# Editing a minibinder against an ECF sigma factor

The target is an RNA polymerase sigma-70 factor of the ECF subfamily, from Bacillaceae.

Target sequence: MDVIKEVKKARKGHKAAFEKLIFEHEKVMYRVAKSILKKDEDCADVIQEAIIKAFTNIQQLKEPHYFKTWLIRIVMNECYAVLRKRKKIIDIYELDSATEDSGYRSVELKLLFNQLPHNQAEILSLFYIKDLSIKEIAEILKIPENTAKTKIRRSRNYLRHLLTQKEGDSDWTSGRMK

Starting binder sequence: MLSNFSVEELFGMIFILVILMEDVYENPDDGDNAKEILKELSEIFDKVLEAYSEKFKKEEEEEEQ

A model of the two together, with the target as the first chain:
Amino acid sequence: MDVIKEVKKARKGHKAAFEKLIFEHEKVMYRVAKSILKKDEDCADVIQEAIIKAFTNIQQLKEPHYFKTWLIRIVMNECYAVLRKRKKIIDIYELDSATEDSGYRSVELKLLFNQLPHNQAEILSLFYIKDLSIKEIAEILKIPENTAKTKIRRSRNYLRHLLTQKEGDSDWTSGRMK
Amino acid sequence: MLSNFSVEELFGMIFILVILMEDVYENPDDGDNAKEILKELSEIFDKVLEAYSEKFKKEEEEEEQ
Repeated sequence: MDVIKEVKKARKGHKAAFEKLIFEHEKVMYRVAKSILKKDEDCADVIQEAIIKAFTNIQQLKEPHYFKTWLIRIVMNECYAVLRKRKKIIDIYELDSATEDSGYRSVELKLLFNQLPHNQAEILSLFYIKDLSIKEIAEILKIPENTAKTKIRRSRNYLRHLLTQKEGDSDWTSGRMK
Repeated sequence: MLSNFSVEELFGMIFILVILMEDVYENPDDGDNAKEILKELSEIFDKVLEAYSEKFKKEEEEEEQ
């Protein structure tokens, strides 16, 4: 299947093209939902909601190459909405202390960030785990906001390189964004 | 090399790749080659998703035994 072609058709309202895209991706949608929610019975409702939202919003997707990532983001958002709702119910009846993030699982991010140099892990942790603005990060680190933005961008680029596992390449291969 | 990562580590990579790609997608006005960057990240994302799916399926089968 040519995913880009089917995305373009689905954006124009071709329901069959949208159905093909969902069928091709439903297994990965389920696995992502299961990783967050842990229970099979919770995953079906979340996936149905994600499909409805994808169907109603696909006409607004500007870049067809982004479709898969965009779809998985919708699934993640629905999962974390369920978890937030459950935490509210638990807090009403009884609670133990628990670490909370802003709708994302910080444990998975901590595992990945532990593979980074300390200064890069620190700024990415502040940005993605603590969910701080660039302004707040700049204040904490006592640096200008533009410097914090550049450090975040460079740390993201290093992380991208690590995920490709290219030997000897520590920064941009293009060099134009330094 | 992706085969060396746990399903949890692979999910973490998926999560950060989704965030990175969303940031590039939503903020294309900085003069970067956003489309080129998104294509590069998408290729990485596909590889991570494949490894994740394989590891997830293997662990799910082990749980059912």

All structures and outcomes here are computed predictions, and none has been tested in the laboratory.

## 1. What does tyrosine in place of Gly31 do?

Gly31 sits in the loop between the binder's two helices and has no steady contact with the target. The mutant is expected to be a much weaker binder, so the starting design remains the baseline. No reliable bound structure emerges. Glycine may allow the loop a backbone shape that tyrosine adopts poorly.

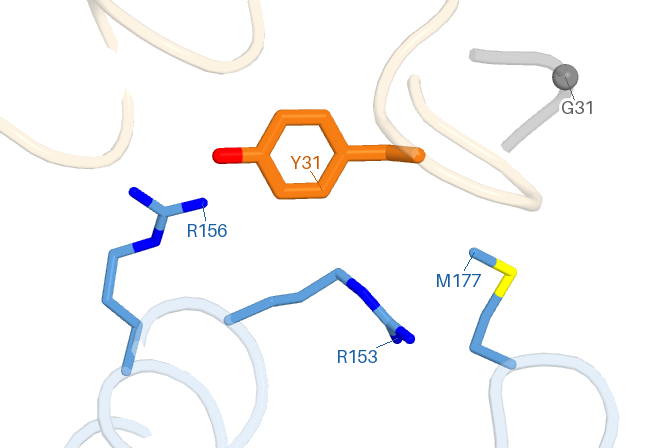
Tyrosine in place of Gly31, overlaid on the baseline pose near target Arg153, Arg156 and Met177, with the old residue gray, the new one orange and target residues blue. Only one of the repeated predictions is pictured each time, with dashes for its possible hydrogen bonds; only those that persist from model to model count as bonds in the text.

## 2. How does leucine in place of Phe15 fare?

Phe15, on the binder's first helix, rests against Met76, Tyr80 and Leu109 of the target. The edit brings a predicted loss and is dropped. Leucine still reaches Met76 and Leu109 but loses Tyr80, and the binder shifts. The larger aromatic ring probably fills this hydrophobic patch better.

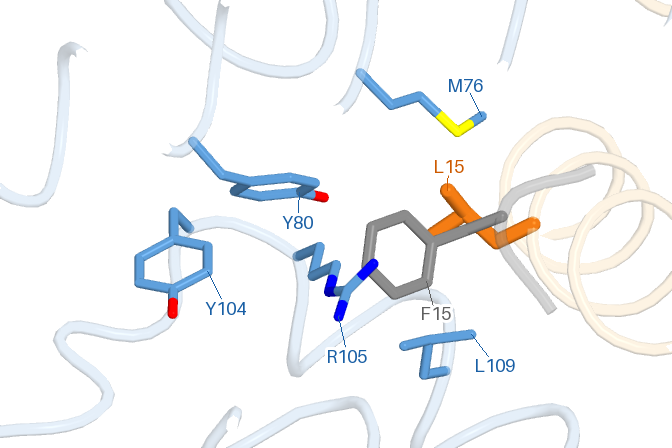
Leucine in place of Phe15, with target Met76, Tyr80 and Leu109.

## 3. What comes of lysine in place of Ile19?

Ile19, also on the first helix, leans on the target's Tyr128. This mutant is expected to be a stronger binder and becomes the baseline.

Lysine keeps the contact with Tyr128, which may suit its long carbon chain and positive tip. Elsewhere, binder Tyr25 gains a hydrogen bond to the backbone of target Gln60 and a contact with Leu61. Binder Lys35 meets target Glu63, while binder Phe11 leaves target Glu108. The benefit may therefore come partly from a resettling of the wider interface.

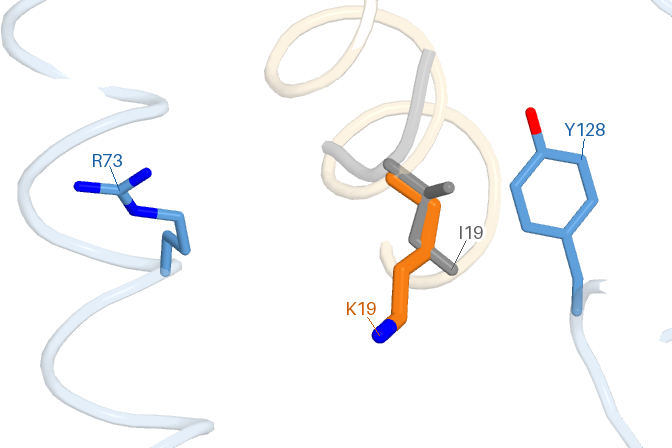
Lysine in place of Ile19, with target Arg73 and Tyr128.

## 4. What happens with glutamate in place of Asp23?

Asp23, on the binder's first helix, lies against the target's Arg156 and forms a salt bridge with it. The edit is predicted to be strongly deleterious and is not kept. The mutant cannot be placed on the target with confidence. Since the charge is unchanged, the likely trouble is length: an extra methylene may carry the acid beyond the spot where it pairs well.

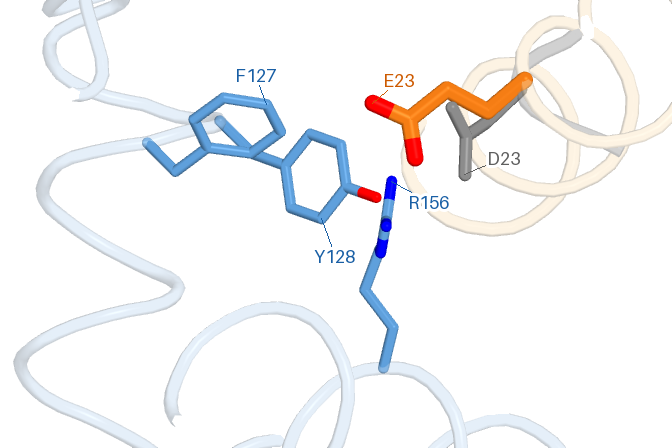
Glutamate in place of Asp23, overlaid on the baseline pose with target Phe127, Tyr128 and Arg156.

## 5. What is the effect of asparagine in place of Asp46?

Asp46, on the binder's second helix, makes a salt bridge with the target's Lys68. The edit is predicted to be neutral, and the baseline stays. The uncharged asparagine only grazes Lys68. Binder Phe11 regains target Glu108, and binder Tyr25 loses target Leu61. This salt bridge seems to contribute little, perhaps because water competes for both charges.

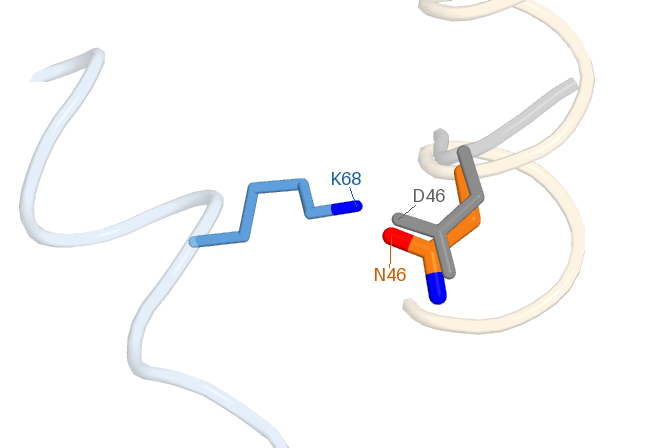
Asparagine in place of Asp46, with target Lys68.

## 6. How does the binder respond to phenylalanine in place of Met21?

Met21 extends from the first helix onto the target's Tyr66 and Thr69. A large predicted loss follows, and the baseline keeps its methionine. The mutant has no dependable binding pose. Both side chains are hydrophobic, but methionine can bend into a narrow space where a rigid ring may not fit.

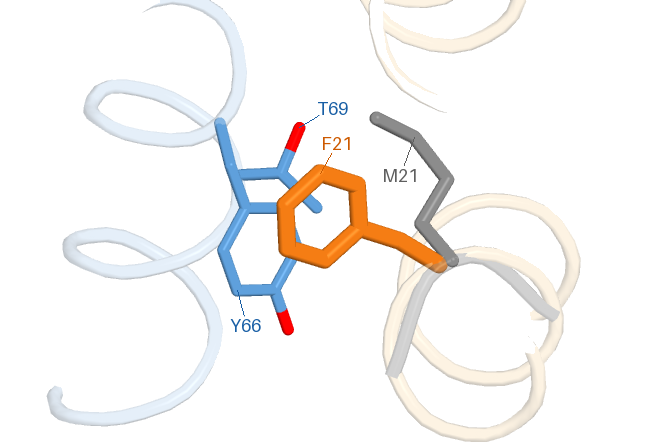
Phenylalanine in place of Met21, overlaid on the baseline pose with target Tyr66 and Thr69.

## 7. What does glycine in place of Phe11 do?

Phe11, early in the binder's first helix, covers the target's Ser35 and Ile36. The mutant is expected to bind far more weakly and is discarded. Its position on the target becomes uncertain. Glycine removes the whole ring and also tends to destabilize helices, so both packing and fold may suffer.

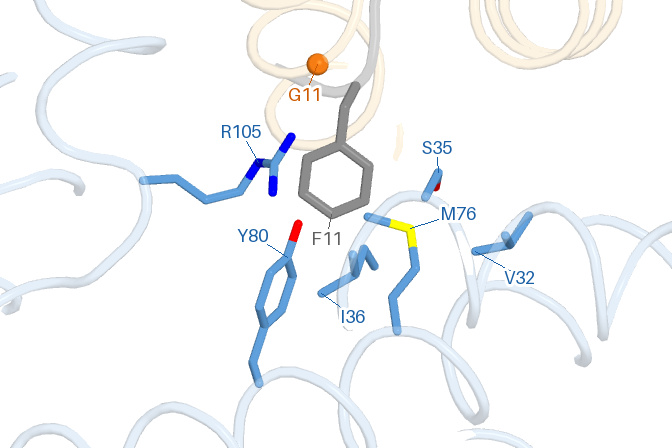
Glycine in place of Phe11, with target residues including Val32, Ser35, Ile36 and Met76.

## 8. What follows from tyrosine in place of Lys57?

Lys57, late in the binder's second helix, just brushes the target's Arg31. The prediction is a large loss, so the edit is left behind. Tyrosine makes no lasting contact with the target, and so small a change in contacts does not explain the result.

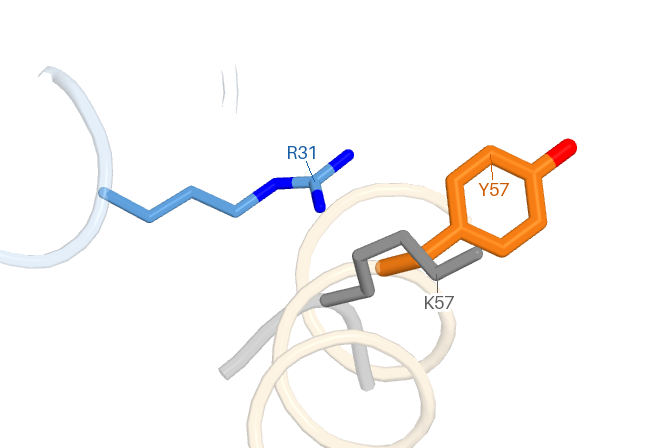
Tyrosine in place of Lys57, with target Arg31.

## 9. How does threonine in place of Phe45 fare?

Phe45, on the binder's second helix, lies across the target's Lys68, Thr69 and Ile72. This edit is predicted to be highly deleterious, and the baseline is unchanged. No convincing complex is found. Threonine is probably too small and polar to cover Ile72 and the carbon chain of Lys68, and its branching near the backbone suits a helix poorly.

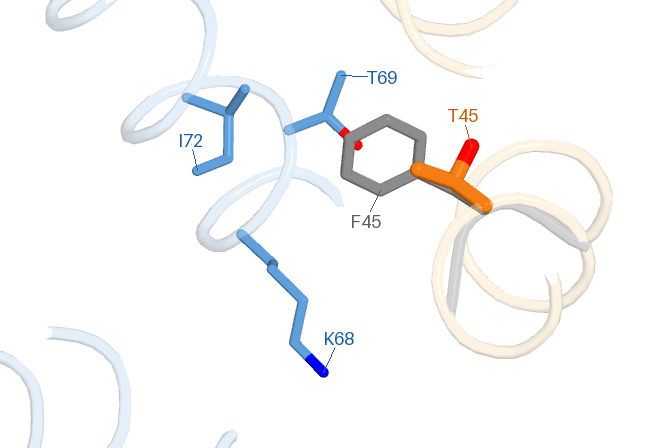
Threonine in place of Phe45, overlaid on the baseline pose with target Lys68, Thr69 and Ile72.

## 10. What happens with serine in place of Met1?

Met1 begins the binder's N-terminal loop and has no consistent contact with the target. The result is a predicted gain, and this mutant becomes the baseline.

Ser1 hydrogen-bonds through its backbone to Thr173, in the target's C-terminal tail. Binder Phe5 now rests on target Arg176, and binder Glu9 forms a salt bridge with that arginine. Binder Asp23 adds a hydrogen bond to target Tyr128. In exchange, binder Tyr25 stops packing against target Leu61 and Lys62, and binder Ile44 leaves target Thr164. Because the new bonds at position 1 use the backbone, serine may help mainly by being small enough to let the two chain ends meet.

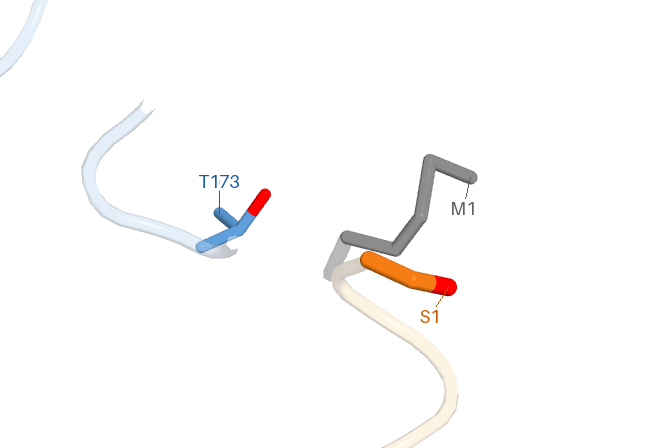
Serine in place of Met1, with target Thr173.

## 11. What comes of isoleucine in place of Leu2?

In the new baseline, the binder's Leu2 nestles against the target's Trp172 and Thr173. The mutant is expected to be a far weaker binder and is set aside. It yields no trustworthy pose. Isoleucine matches leucine in size but branches closer to the backbone, which suggests that the fit against the tail depends on shape.

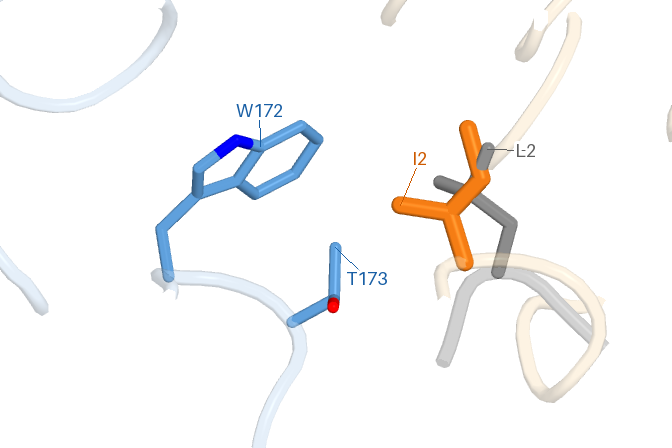
Isoleucine in place of Leu2, overlaid on the baseline pose with target Trp172 and Thr173.

## 12. What about glutamine in place of Leu2?

This edit replaces the same binder leucine that lies on the target's Trp172 and Thr173. It too gives a large predicted loss, and leucine stays. Again the binding mode is unresolved. Glutamine avoids the early branch but ends in a polar amide, so the two mutants together suggest that both leucine's shape and its hydrophobicity matter.

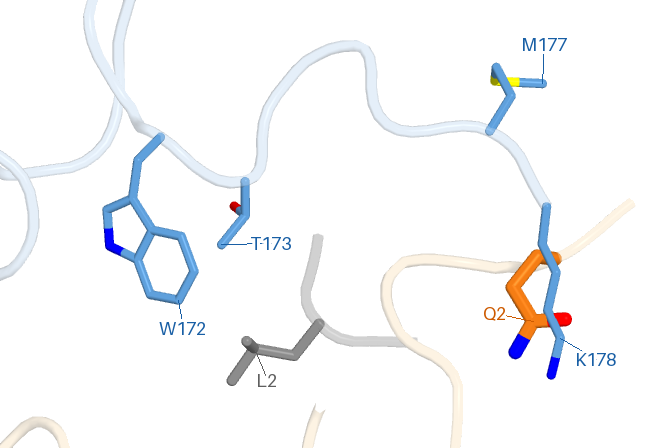
Glutamine in place of Leu2, overlaid on the baseline pose with target Trp172, Thr173, Met177 and Lys178.

## 13. What is the effect of alanine in place of Glu22?

Glu22, on the binder's first helix, runs alongside the target's Arg73 and forms a salt bridge with it. The edit is predicted to be severely deleterious and goes no further. The mutant finds no well-defined place on the target. Alanine favors helices, so the likelier cause is the loss of the charge and reach needed to engage Arg73.

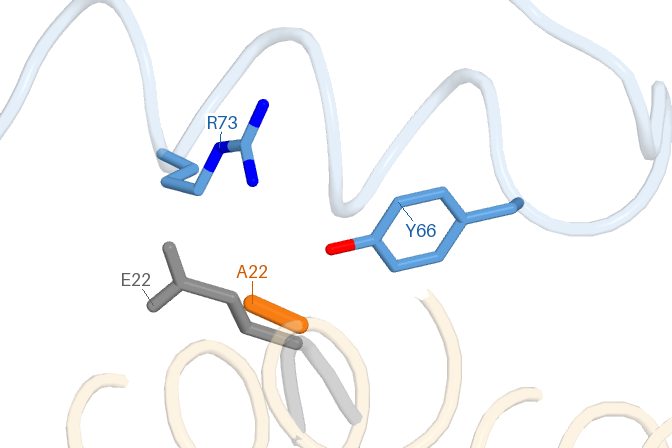
Alanine in place of Glu22, overlaid on the baseline pose with target Tyr66 and Arg73.

## 14. What does lysine in place of Tyr25 do?

Tyr25, near the end of the binder's first helix, hydrogen-bonds to the backbone of target Lys62 and sits against Glu63 and Tyr66. A much weaker binder is expected, and the baseline holds. The modelled complex is unreliable. Lysine could in principle pair with Glu63, but it probably cannot replace a flat ring that both packs and positions a hydroxyl.

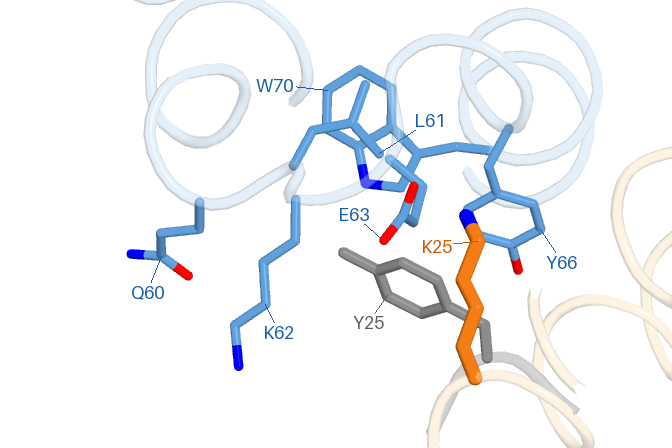
Lysine in place of Tyr25, overlaid on the baseline pose with target residues including Lys62, Glu63 and Tyr66.

## 15. How does the binder respond to tryptophan in place of Leu41?

Leu41, on the second helix, touches the target's Arg160. No real gain or loss is predicted, so the edit is not carried forward. Tryptophan also lies against Arg160, with which binder Glu40 now forms a salt bridge. Binder Asp23 and Tyr25 pick up target Phe127 and Leu61, respectively. The site appears to have room for a large ring, although the added contacts bring no clear advantage.

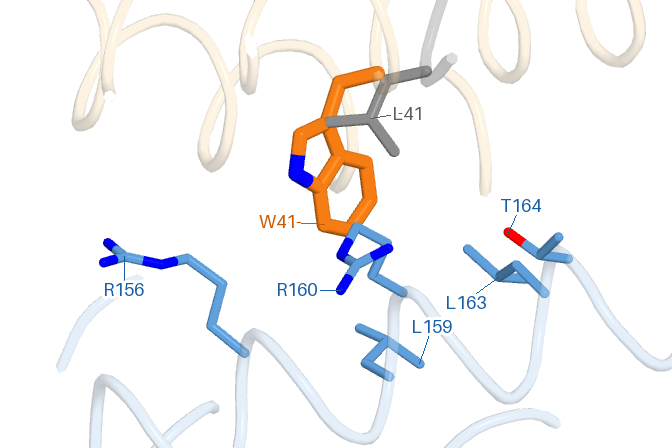
Tryptophan in place of Leu41, with target residues including Arg156, Arg160 and Leu163.

## 16. How does threonine in place of Glu22 fare?

The binder's Glu22 is still packed against the target's Arg73 and salt-bridged to it. The outcome is a steep predicted loss, and glutamate is retained. As with alanine, no credible pose results. Threonine is polar but short and uncharged, which supports the inference that Arg73 needs an acidic partner with enough reach.

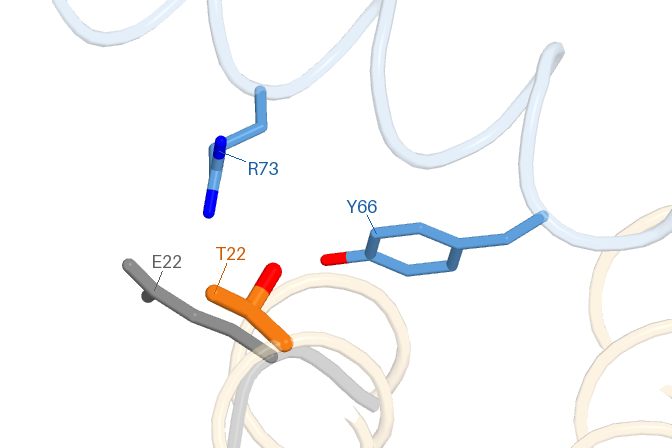
Threonine in place of Glu22, overlaid on the baseline pose with target Tyr66 and Arg73.

## 17. What comes of tyrosine in place of Phe5?

Phe5, in the binder's N-terminal loop, contacts the target's Thr173 and Arg176. The mutant is expected to bind about as well as the baseline and does not replace it. Tyrosine packs against target Trp172, Thr173 and Gly175 and hydrogen-bonds to their backbone, but no longer rests on Arg176. Binder Ile44 also regains target Thr164. The new bonds may simply offset the lost packing and the cost of taking a hydroxyl out of water.

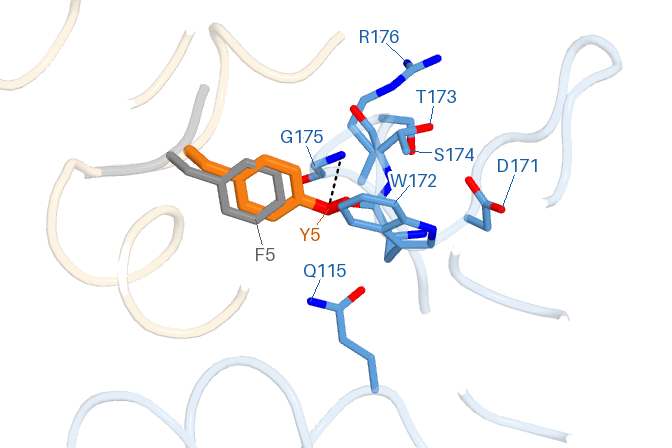
Tyrosine in place of Phe5, with target residues including Trp172, Thr173, Gly175 and Arg176.

## 18. What happens with leucine in place of Asn4?

Asn4, in the same binder loop, makes only glancing contact with the target's Arg176. The edit is predicted to be strongly deleterious and is not adopted. No firm binding pose remains. The faint contact does not account for this, though asparagine may support a turn that leucine disfavors.

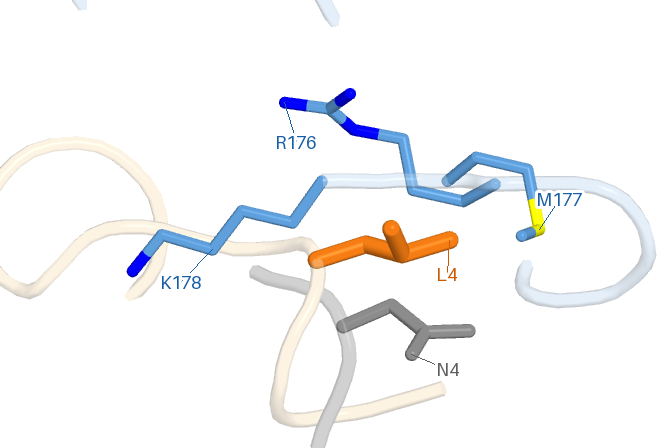
Leucine in place of Asn4, overlaid on the baseline pose with target Arg176, Met177 and Lys178.

## Which design comes out best?

The best design is mutant 10, which carries lysine in place of Ile19 and serine in place of Met1. It is expected to be a much stronger binder than the starting design, and its interface is predicted with confidence.

Final binder sequence: SLSNFSVEELFGMIFILVKLMEDVYENPDDGDNAKEILKELSEIFDKVLEAYSEKFKKEEEEEEQ

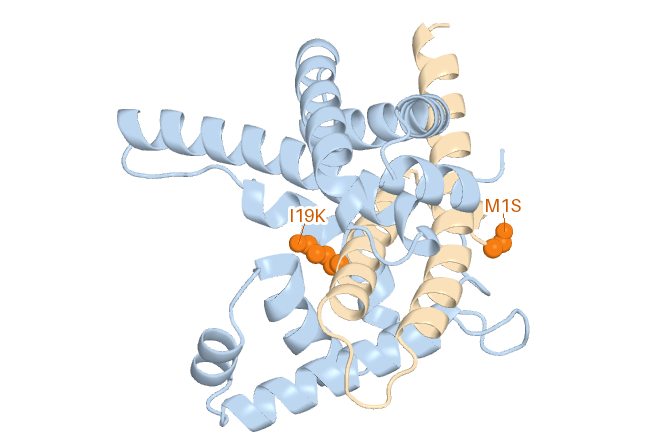
The final complex, with the target pale blue, the binder pale orange and the side chains that differ from the start as orange spheres.

## What does this target want from a binder?

The predictions favor aromatic side chains at four binder positions: Phe11 on target Ser35 and Ile36, Phe15 on Met76 and Tyr80, Tyr25 beside Lys62, Glu63 and Tyr66, and Phe45 on Lys68, Thr69 and Ile72. Binder position 21 prefers flexible methionine to phenylalanine, and position 19 prefers lysine to isoleucine against target Tyr128. Binder Tyr52 and Phe56 also sit in the interface, around target Arg31, but were not varied.

The favored charge pairs are binder Glu22 with target Arg73 and binder Asp23 with target Arg156, where even a longer acid is predicted to hurt. At the target's tail, the predictions favor a small serine at binder position 1, leucine at 2 and either phenylalanine or tyrosine at 5. There is also latitude at binder positions 41 and 46, which accept tryptophan and asparagine, respectively.

The predictions argue against shrinking the aromatic anchors, removing the charge of Glu22, or assuming that a similar side chain will fit. Nor is a residue free to change because it scarcely meets the target: bulky replacements for binder Asn4, Gly31 and Lys57 each bring a large predicted loss.